User: The target is phosphoglycolate phosphatase from Alphaproteobacteria, and the starting design is a 64-residue minibinder.

Target: MTPRLAVFDVDGTLIDSRAIITACMDRAFEAAGLPPPGYERTRRIIGLSLGPGLNYLAPEADEALRAQLLDHYRTAFFDMRHDPAFQSPAYAGAEALLHELAEAGWVLGIATGKSRRGLDALLEQQAWADLFSVSLCADDGPGKPHPHMVLANMDATRIGPEATFVIGDSEHDMAMAVAAGTQGIGVTWGFGTAQELDNAGAAHVVYTMDDLSALFRHGLSAA

Starting design: MDEFVKKLAKEKGFTEEEYEIAKKIYKRLYNEMKKFLKDEEGIKEAVAGELKLIVKYFLEEKKQ

How does the design sit on the target?

Expert: All structures and binding effects here are computed, not measured. The binder uses its second and third helices. On helix 2, I21 and I25 rest against target P59, while R28 reaches target N55, E63 and R66. Binder M33, F36 and the loop residue L37 gather around target P142.

On helix 3, E50 and L53 meet target P145, and F58 meets target P59. Binder L53, I54 and Y57 lie against target Y56. Binder E60 and E61 form salt bridges with target R44 and R41, respectively.

User: What happens with R28→V and E61→F together?

Expert: This variant is predicted to bind far more weakly than the start. Both substitutions put hydrophobic groups where there were salt bridges, to target E63 and R41. Losing that pairing may explain the drop, but the variant cannot be placed reliably, and neither change can be singled out.

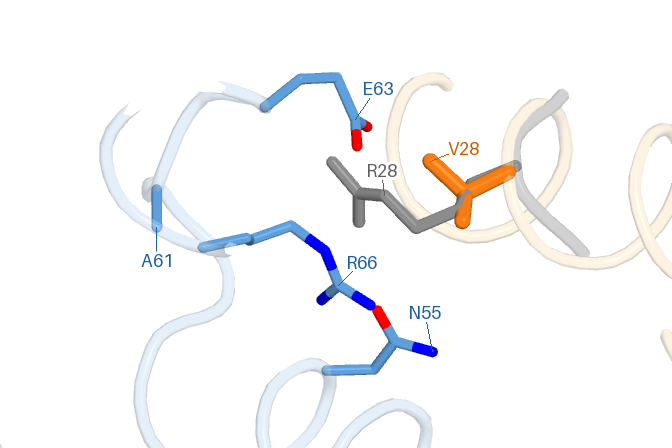
R28→V overlaid on the earlier pose near target N55, E63 and R66, with the old side chain gray, the new one orange and the target blue. In every panel, a dashed line is a polar contact in that particular model; only those that persist from model to model count as bonds in the text.

User: And F36→N with I54→F?

Expert: The calculation disfavors the pair, and its position on the target is uncertain. Asparagine gives up the ring lying on target G141 and P142, while phenylalanine adds bulk beside target N55 and Y56. Either could spoil the fit.

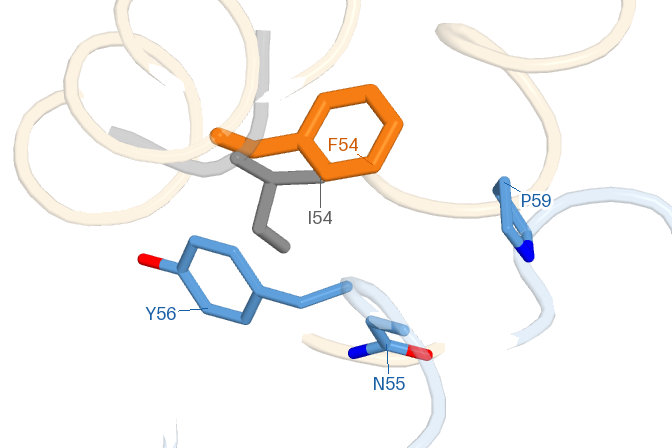
I54→F beside target N55, Y56 and P59.

User: What does E50→F do?

Expert: It is expected to give a stronger binder, and becomes the best design so far. The glutamate touched only target P145, whereas the ring spans target P52, K144 and P145. Prolines and the hydrocarbon stem of lysine plausibly suit an aromatic partner. Nearby, binder L53 shifts from target P145 to H172.

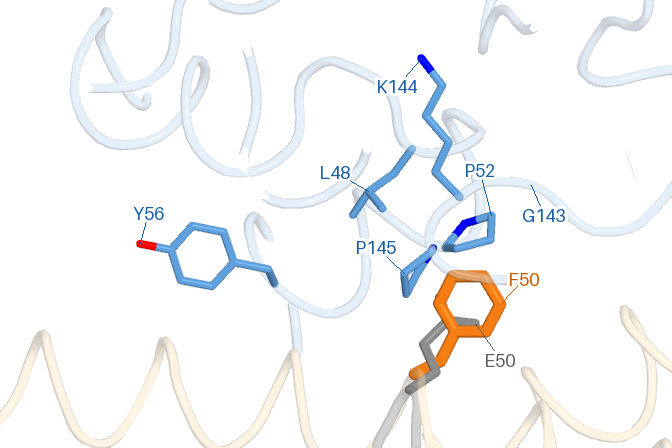
E50→F among target P52, K144 and P145.

User: With F50 kept, how does F36→L fare?

Expert: The modelled interface deteriorates sharply, leaving no dependable pose. Binder F36 lies along the target loop at D140, G141 and P142. Leucine is also hydrophobic, so the ring's flat shape or reach probably matters, especially over a glycine, where the backbone is exposed.

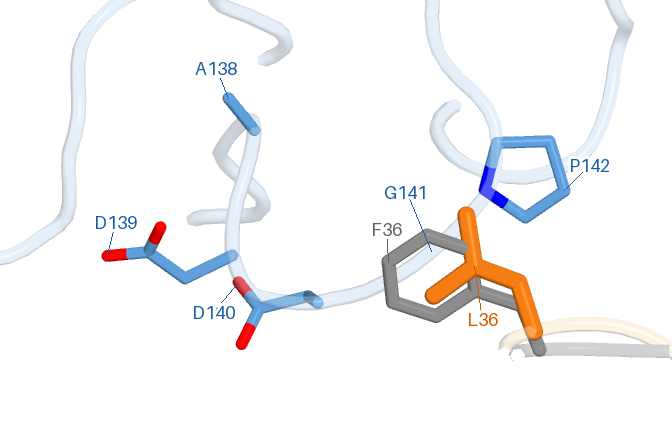
F36→L overlaid on the earlier pose, by target D140, G141 and P142.

User: What about R28→N?

Expert: It is predicted to bind more weakly than the best design so far. Arginine formed a salt bridge with target E63 and a hydrogen bond to the backbone of target A61, though it sat near the like charge of target R66. Asparagine instead hydrogen-bonds to target N55 and R66, which here apparently does not repay the loss.

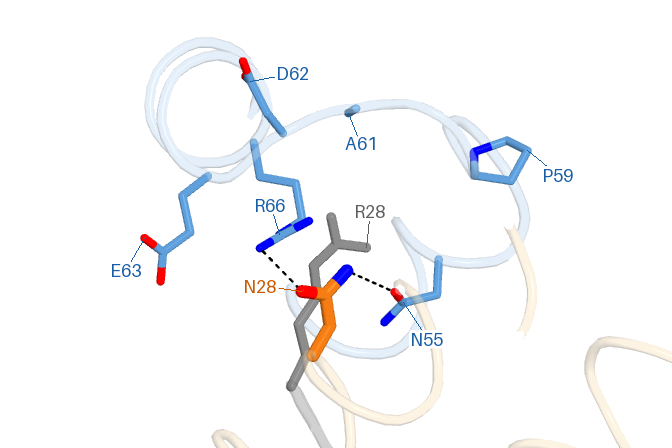
R28→N with target N55, A61, E63 and R66.

User: And E61→D?

Expert: Predicted binding is essentially unchanged, so binder E61 stays. The shorter acid keeps the hydrogen bond and packing with target Y56, and moves its salt bridge from target R41 to R44. Having both arginines nearby seems to allow either length.

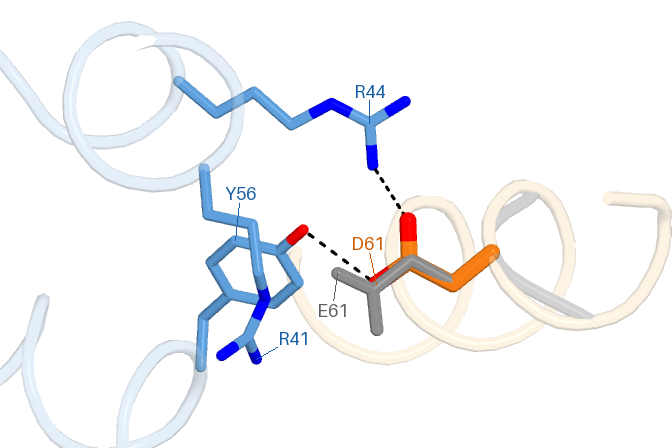
E61→D near target R41, R44 and Y56.

User: How about E61→V?

Expert: This variant is expected to be a much weaker binder. Valine can form neither the salt bridge to target R41 nor the hydrogen bond to target Y56, and finds no lasting contact. Binder F58 also loses target P59. Together with the aspartate result, this suggests the position needs a carboxylate.

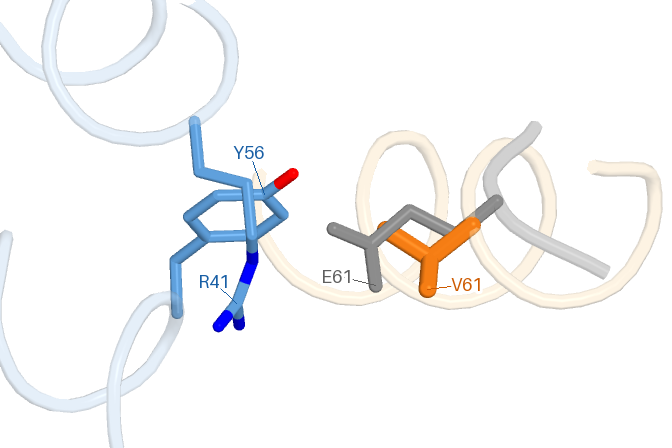
E61→V near target R41 and Y56.

User: What comes of F50→H with I54→S?

Expert: The pair is strongly disfavored by the calculation, and no clear binding arrangement emerges. Histidine brings a more polar ring to target P52 and P145, and serine removes most of the hydrocarbon that met target N55 and Y56. Lost packing at either site is a plausible cause.

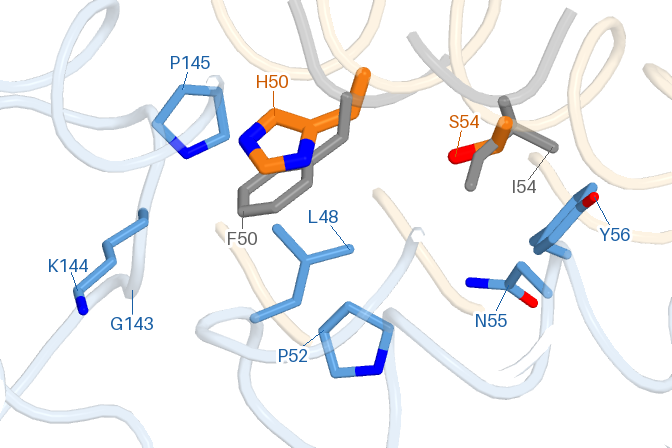
F50→H and I54→S overlaid on the earlier pose, with target P52, N55, Y56 and P145.

User: And I21→R with F36→Y?

Expert: Predicted binding is far weaker. Arginine puts a long, charged chain where isoleucine touched target P59 and E60, and tyrosine adds a hydroxyl to the ring over target G141. The resulting pose is too uncertain to show which is at fault.

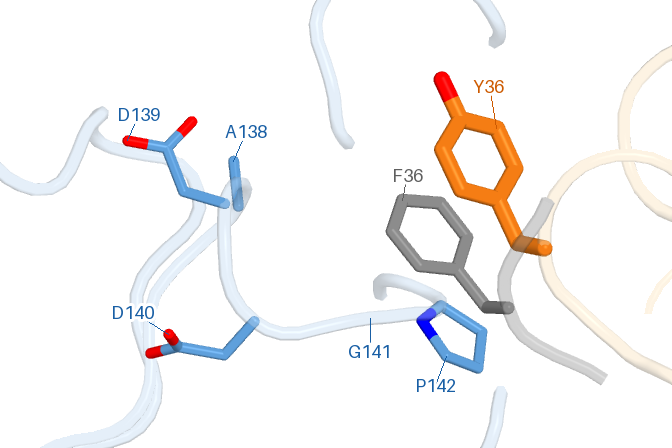
F36→Y beside the target loop from A138 to P142.

User: What if R28→N comes with F50→Q?

Expert: This variant is predicted to bind more tightly, and both substitutions are carried forward. Binder N28 gives up the salt bridge to target E63 and hydrogen-bonds to target N55. Binder Q50 trades the ring's packing for a hydrogen bond to the backbone of target K144. Elsewhere, binder K24 bonds to the backbone of target E60, and binder L29 and L53 gain contact with target P52 and P145, respectively.

Since R28→N alone is disfavored, glutamine appears to make the difference, at least alongside N28. Its effect alongside R28 is untested.

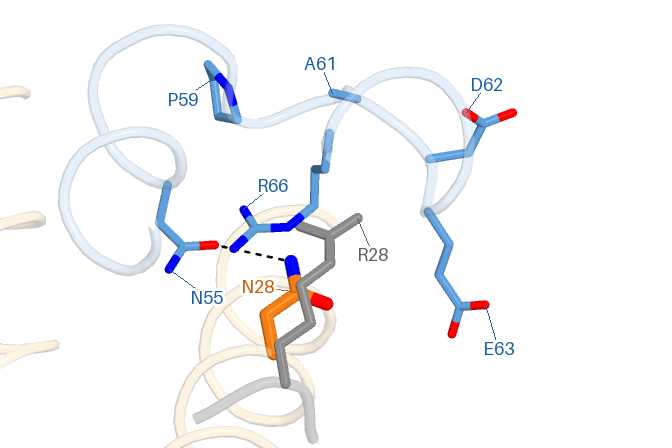
R28→N among target N55, A61, E63 and R66.

User: From there, what do I21→L and Q50→D do?

Expert: The modelled interface deteriorates greatly, and the binder has no settled placement. Aspartate is shorter than glutamine and lacks its hydrogen-bond donor, so it may lose the bond to the backbone of target K144. This pair alone cannot separate that from the leucine's effect near target P59 and E60.

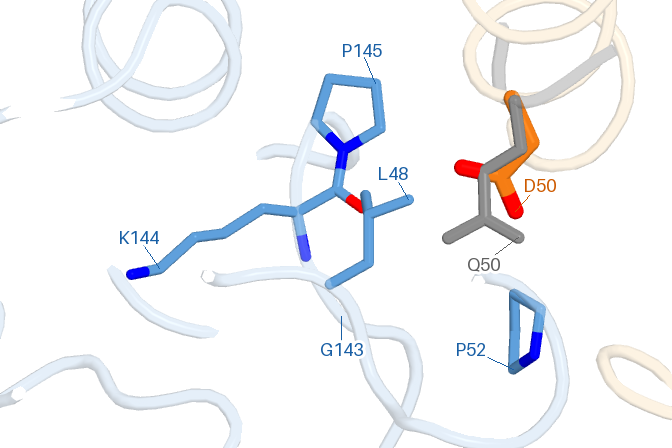
Q50→D near target P52, K144 and P145.

User: How about L53→I with F58→L?

Expert: The calculation favors this variant, making it the best design so far. Both helix 3 positions keep their partners: target P145 and H172 for I53, and target Y56 and P59 for L58. Binder Q50 gains contact with target P52, and binder K56 no longer sits close to the like charge of target R44. The helix may seat more comfortably, though neither substitution can be credited alone.

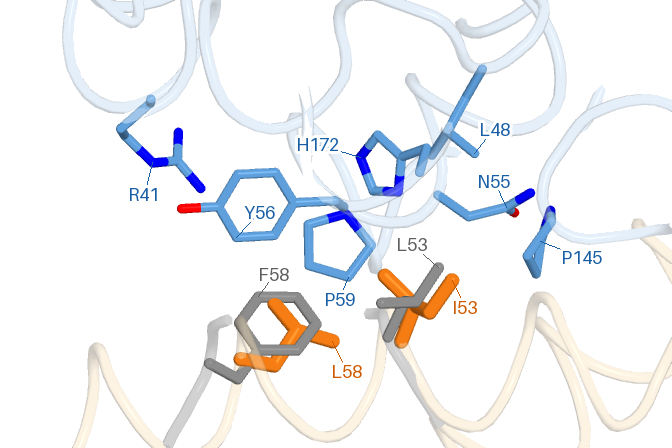
F58→L and L53→I with target Y56, P59, P145 and H172.

User: What about K24→Y and I54→N?

Expert: The result is expected to be a far weaker binder, with no trustworthy pose. Tyrosine removes the amine that bonds to the backbone of target E60 and A61, and asparagine makes the contact with target N55 and Y56 polar. Each variant replacing binder I54 does poorly, but each also carries another substitution.

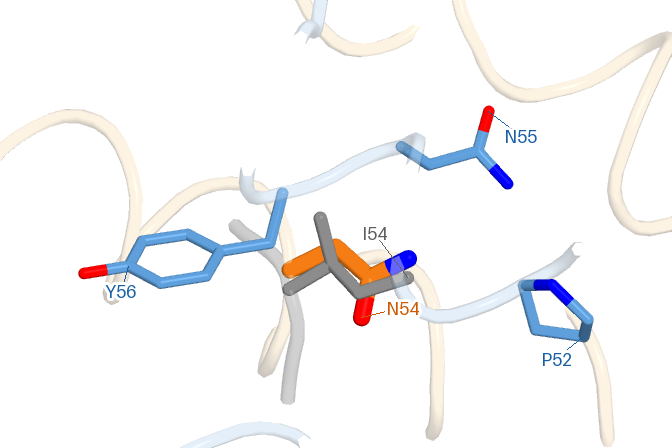
I54→N overlaid on the earlier pose, by target P52, N55 and Y56.

User: And L58→E with E61→R?

Expert: This pair is heavily disfavored by the calculation. Its contacts cannot be read reliably, but chemistry suggests two problems: glutamate brings charge to the nonpolar patch at target Y56 and P59, and arginine turns attraction to target R41 into repulsion.

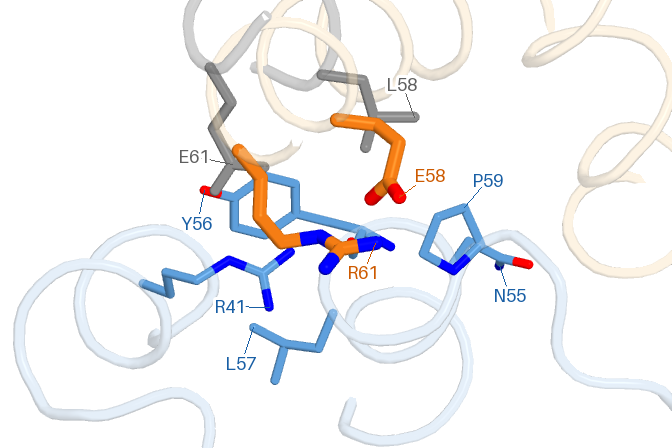
E61→R and L58→E overlaid on the earlier pose, near target R41, Y56 and P59.

User: What does L58→W do?

Expert: The variant is predicted to bind more weakly. Leucine touches both target Y56 and P59, while tryptophan keeps only P59. Binder I21 picks up a contact with that proline too, but the large ring probably fits the space less well.

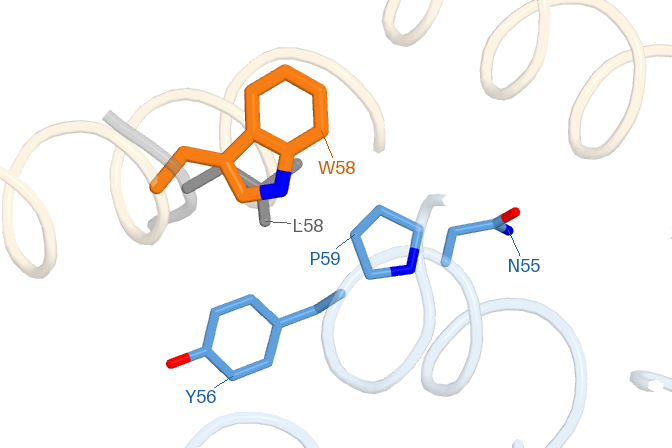
L58→W beside target N55, Y56 and P59.

User: And I21→H?

Expert: The modelled interface deteriorates. Histidine rests against target E60 just as isoleucine does, so the contacts do not explain the loss.

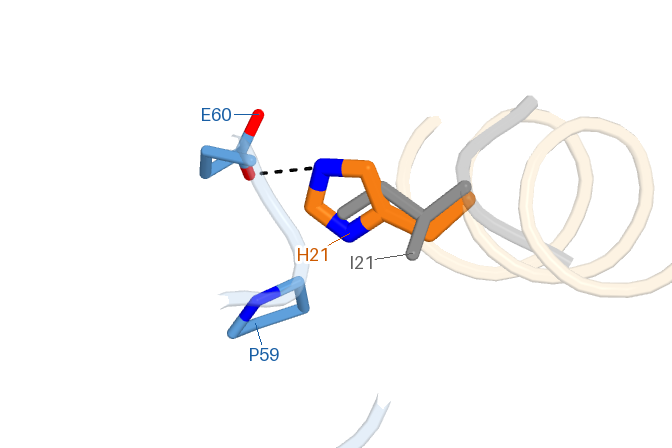
I21→H beside target P59 and E60.

User: How do G49→S and Y57→Q fare?

Expert: Together they are expected to give a much weaker binder. Binder position 49 only grazes target P145 either way. At binder position 57, glutamine keeps the contacts with target R44 and Y56 but loses tyrosine's packing and hydrogen bonds with target E171 and H172. That loss is the likelier cause, although serine's effect is not isolated.

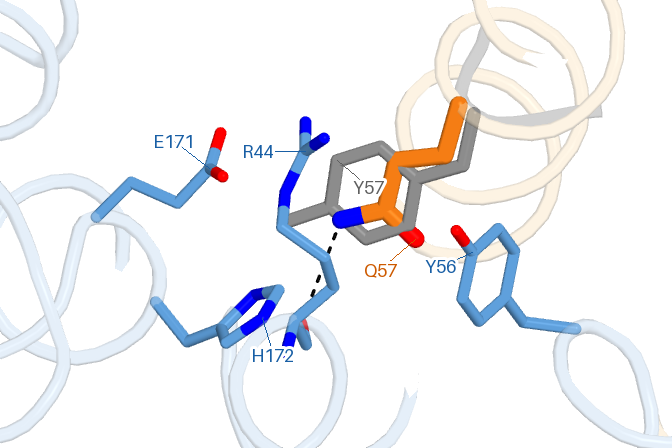
Y57→Q among target R44, Y56, E171 and H172.

User: What about I21→L by itself?

Expert: Predicted binding is about level with the best design so far, so binder I21 stays. The contact moves from target E60 to P59. This tolerance points to aspartate as the problem when I21→L is paired with Q50→D, though the surrounding design differs a little.

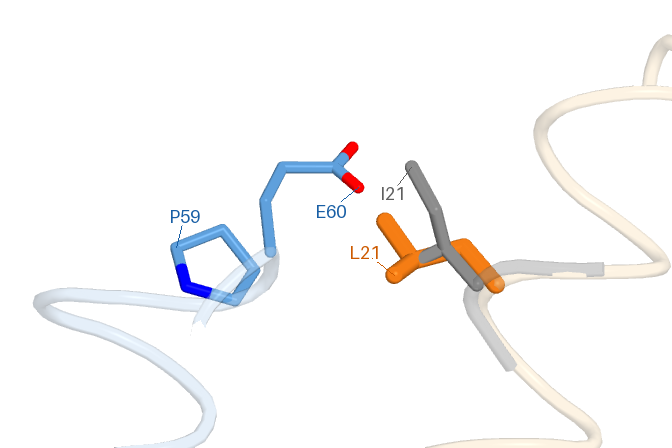
I21→L beside target P59 and E60.

User: Which design comes out best overall?

Expert: The one carrying R28→N, E50→Q, L53→I and F58→L. It is predicted to bind far more tightly than the start, with a confidently modelled interface.

Final design: MDEFVKKLAKEKGFTEEEYEIAKKIYKNLYNEMKKFLKDEEGIKEAVAGQLKIIVKYLLEEKKQ

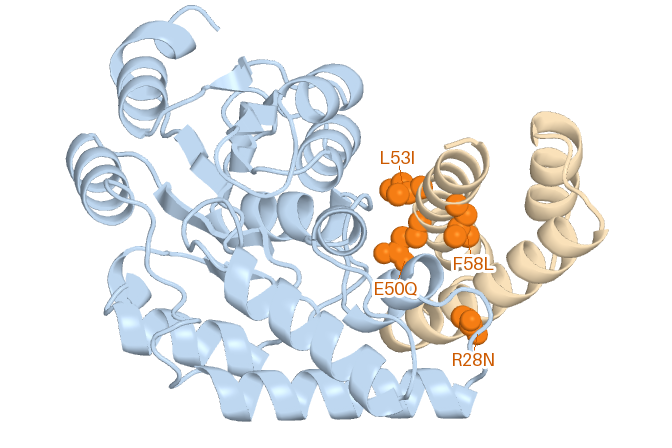
The final complex, with the target pale blue, the binder pale orange and side chains that differ from the start as orange spheres.

User: What does this target want from a binder?

Expert: The predictions favor phenylalanine at binder position 36, lying on the target loop from D139 to P142, and an acid at binder position 61, near target R41, R44 and Y56. Single substitutions support both. On less direct evidence, they favor binder Y57, which spans target R44, Y56, E171 and H172.

Moderately sized aliphatic residues suit binder positions 53, 54 and 58, covering target P145, H172, Y56 and P59. Binder position 21 accepts isoleucine or leucine. At binder position 50, phenylalanine is preferred to glutamate, and the best combination has glutamine bonding to the backbone of target K144, with binder N28 beside target N55 and R66.

In the binder, the predictions argue against leucine at 36, valine at 61, tryptophan at 58 and histidine at 21. Paired substitutions also caution against an acid at 50 or 58, a positive charge at 61, and polar or bulky replacements at 54.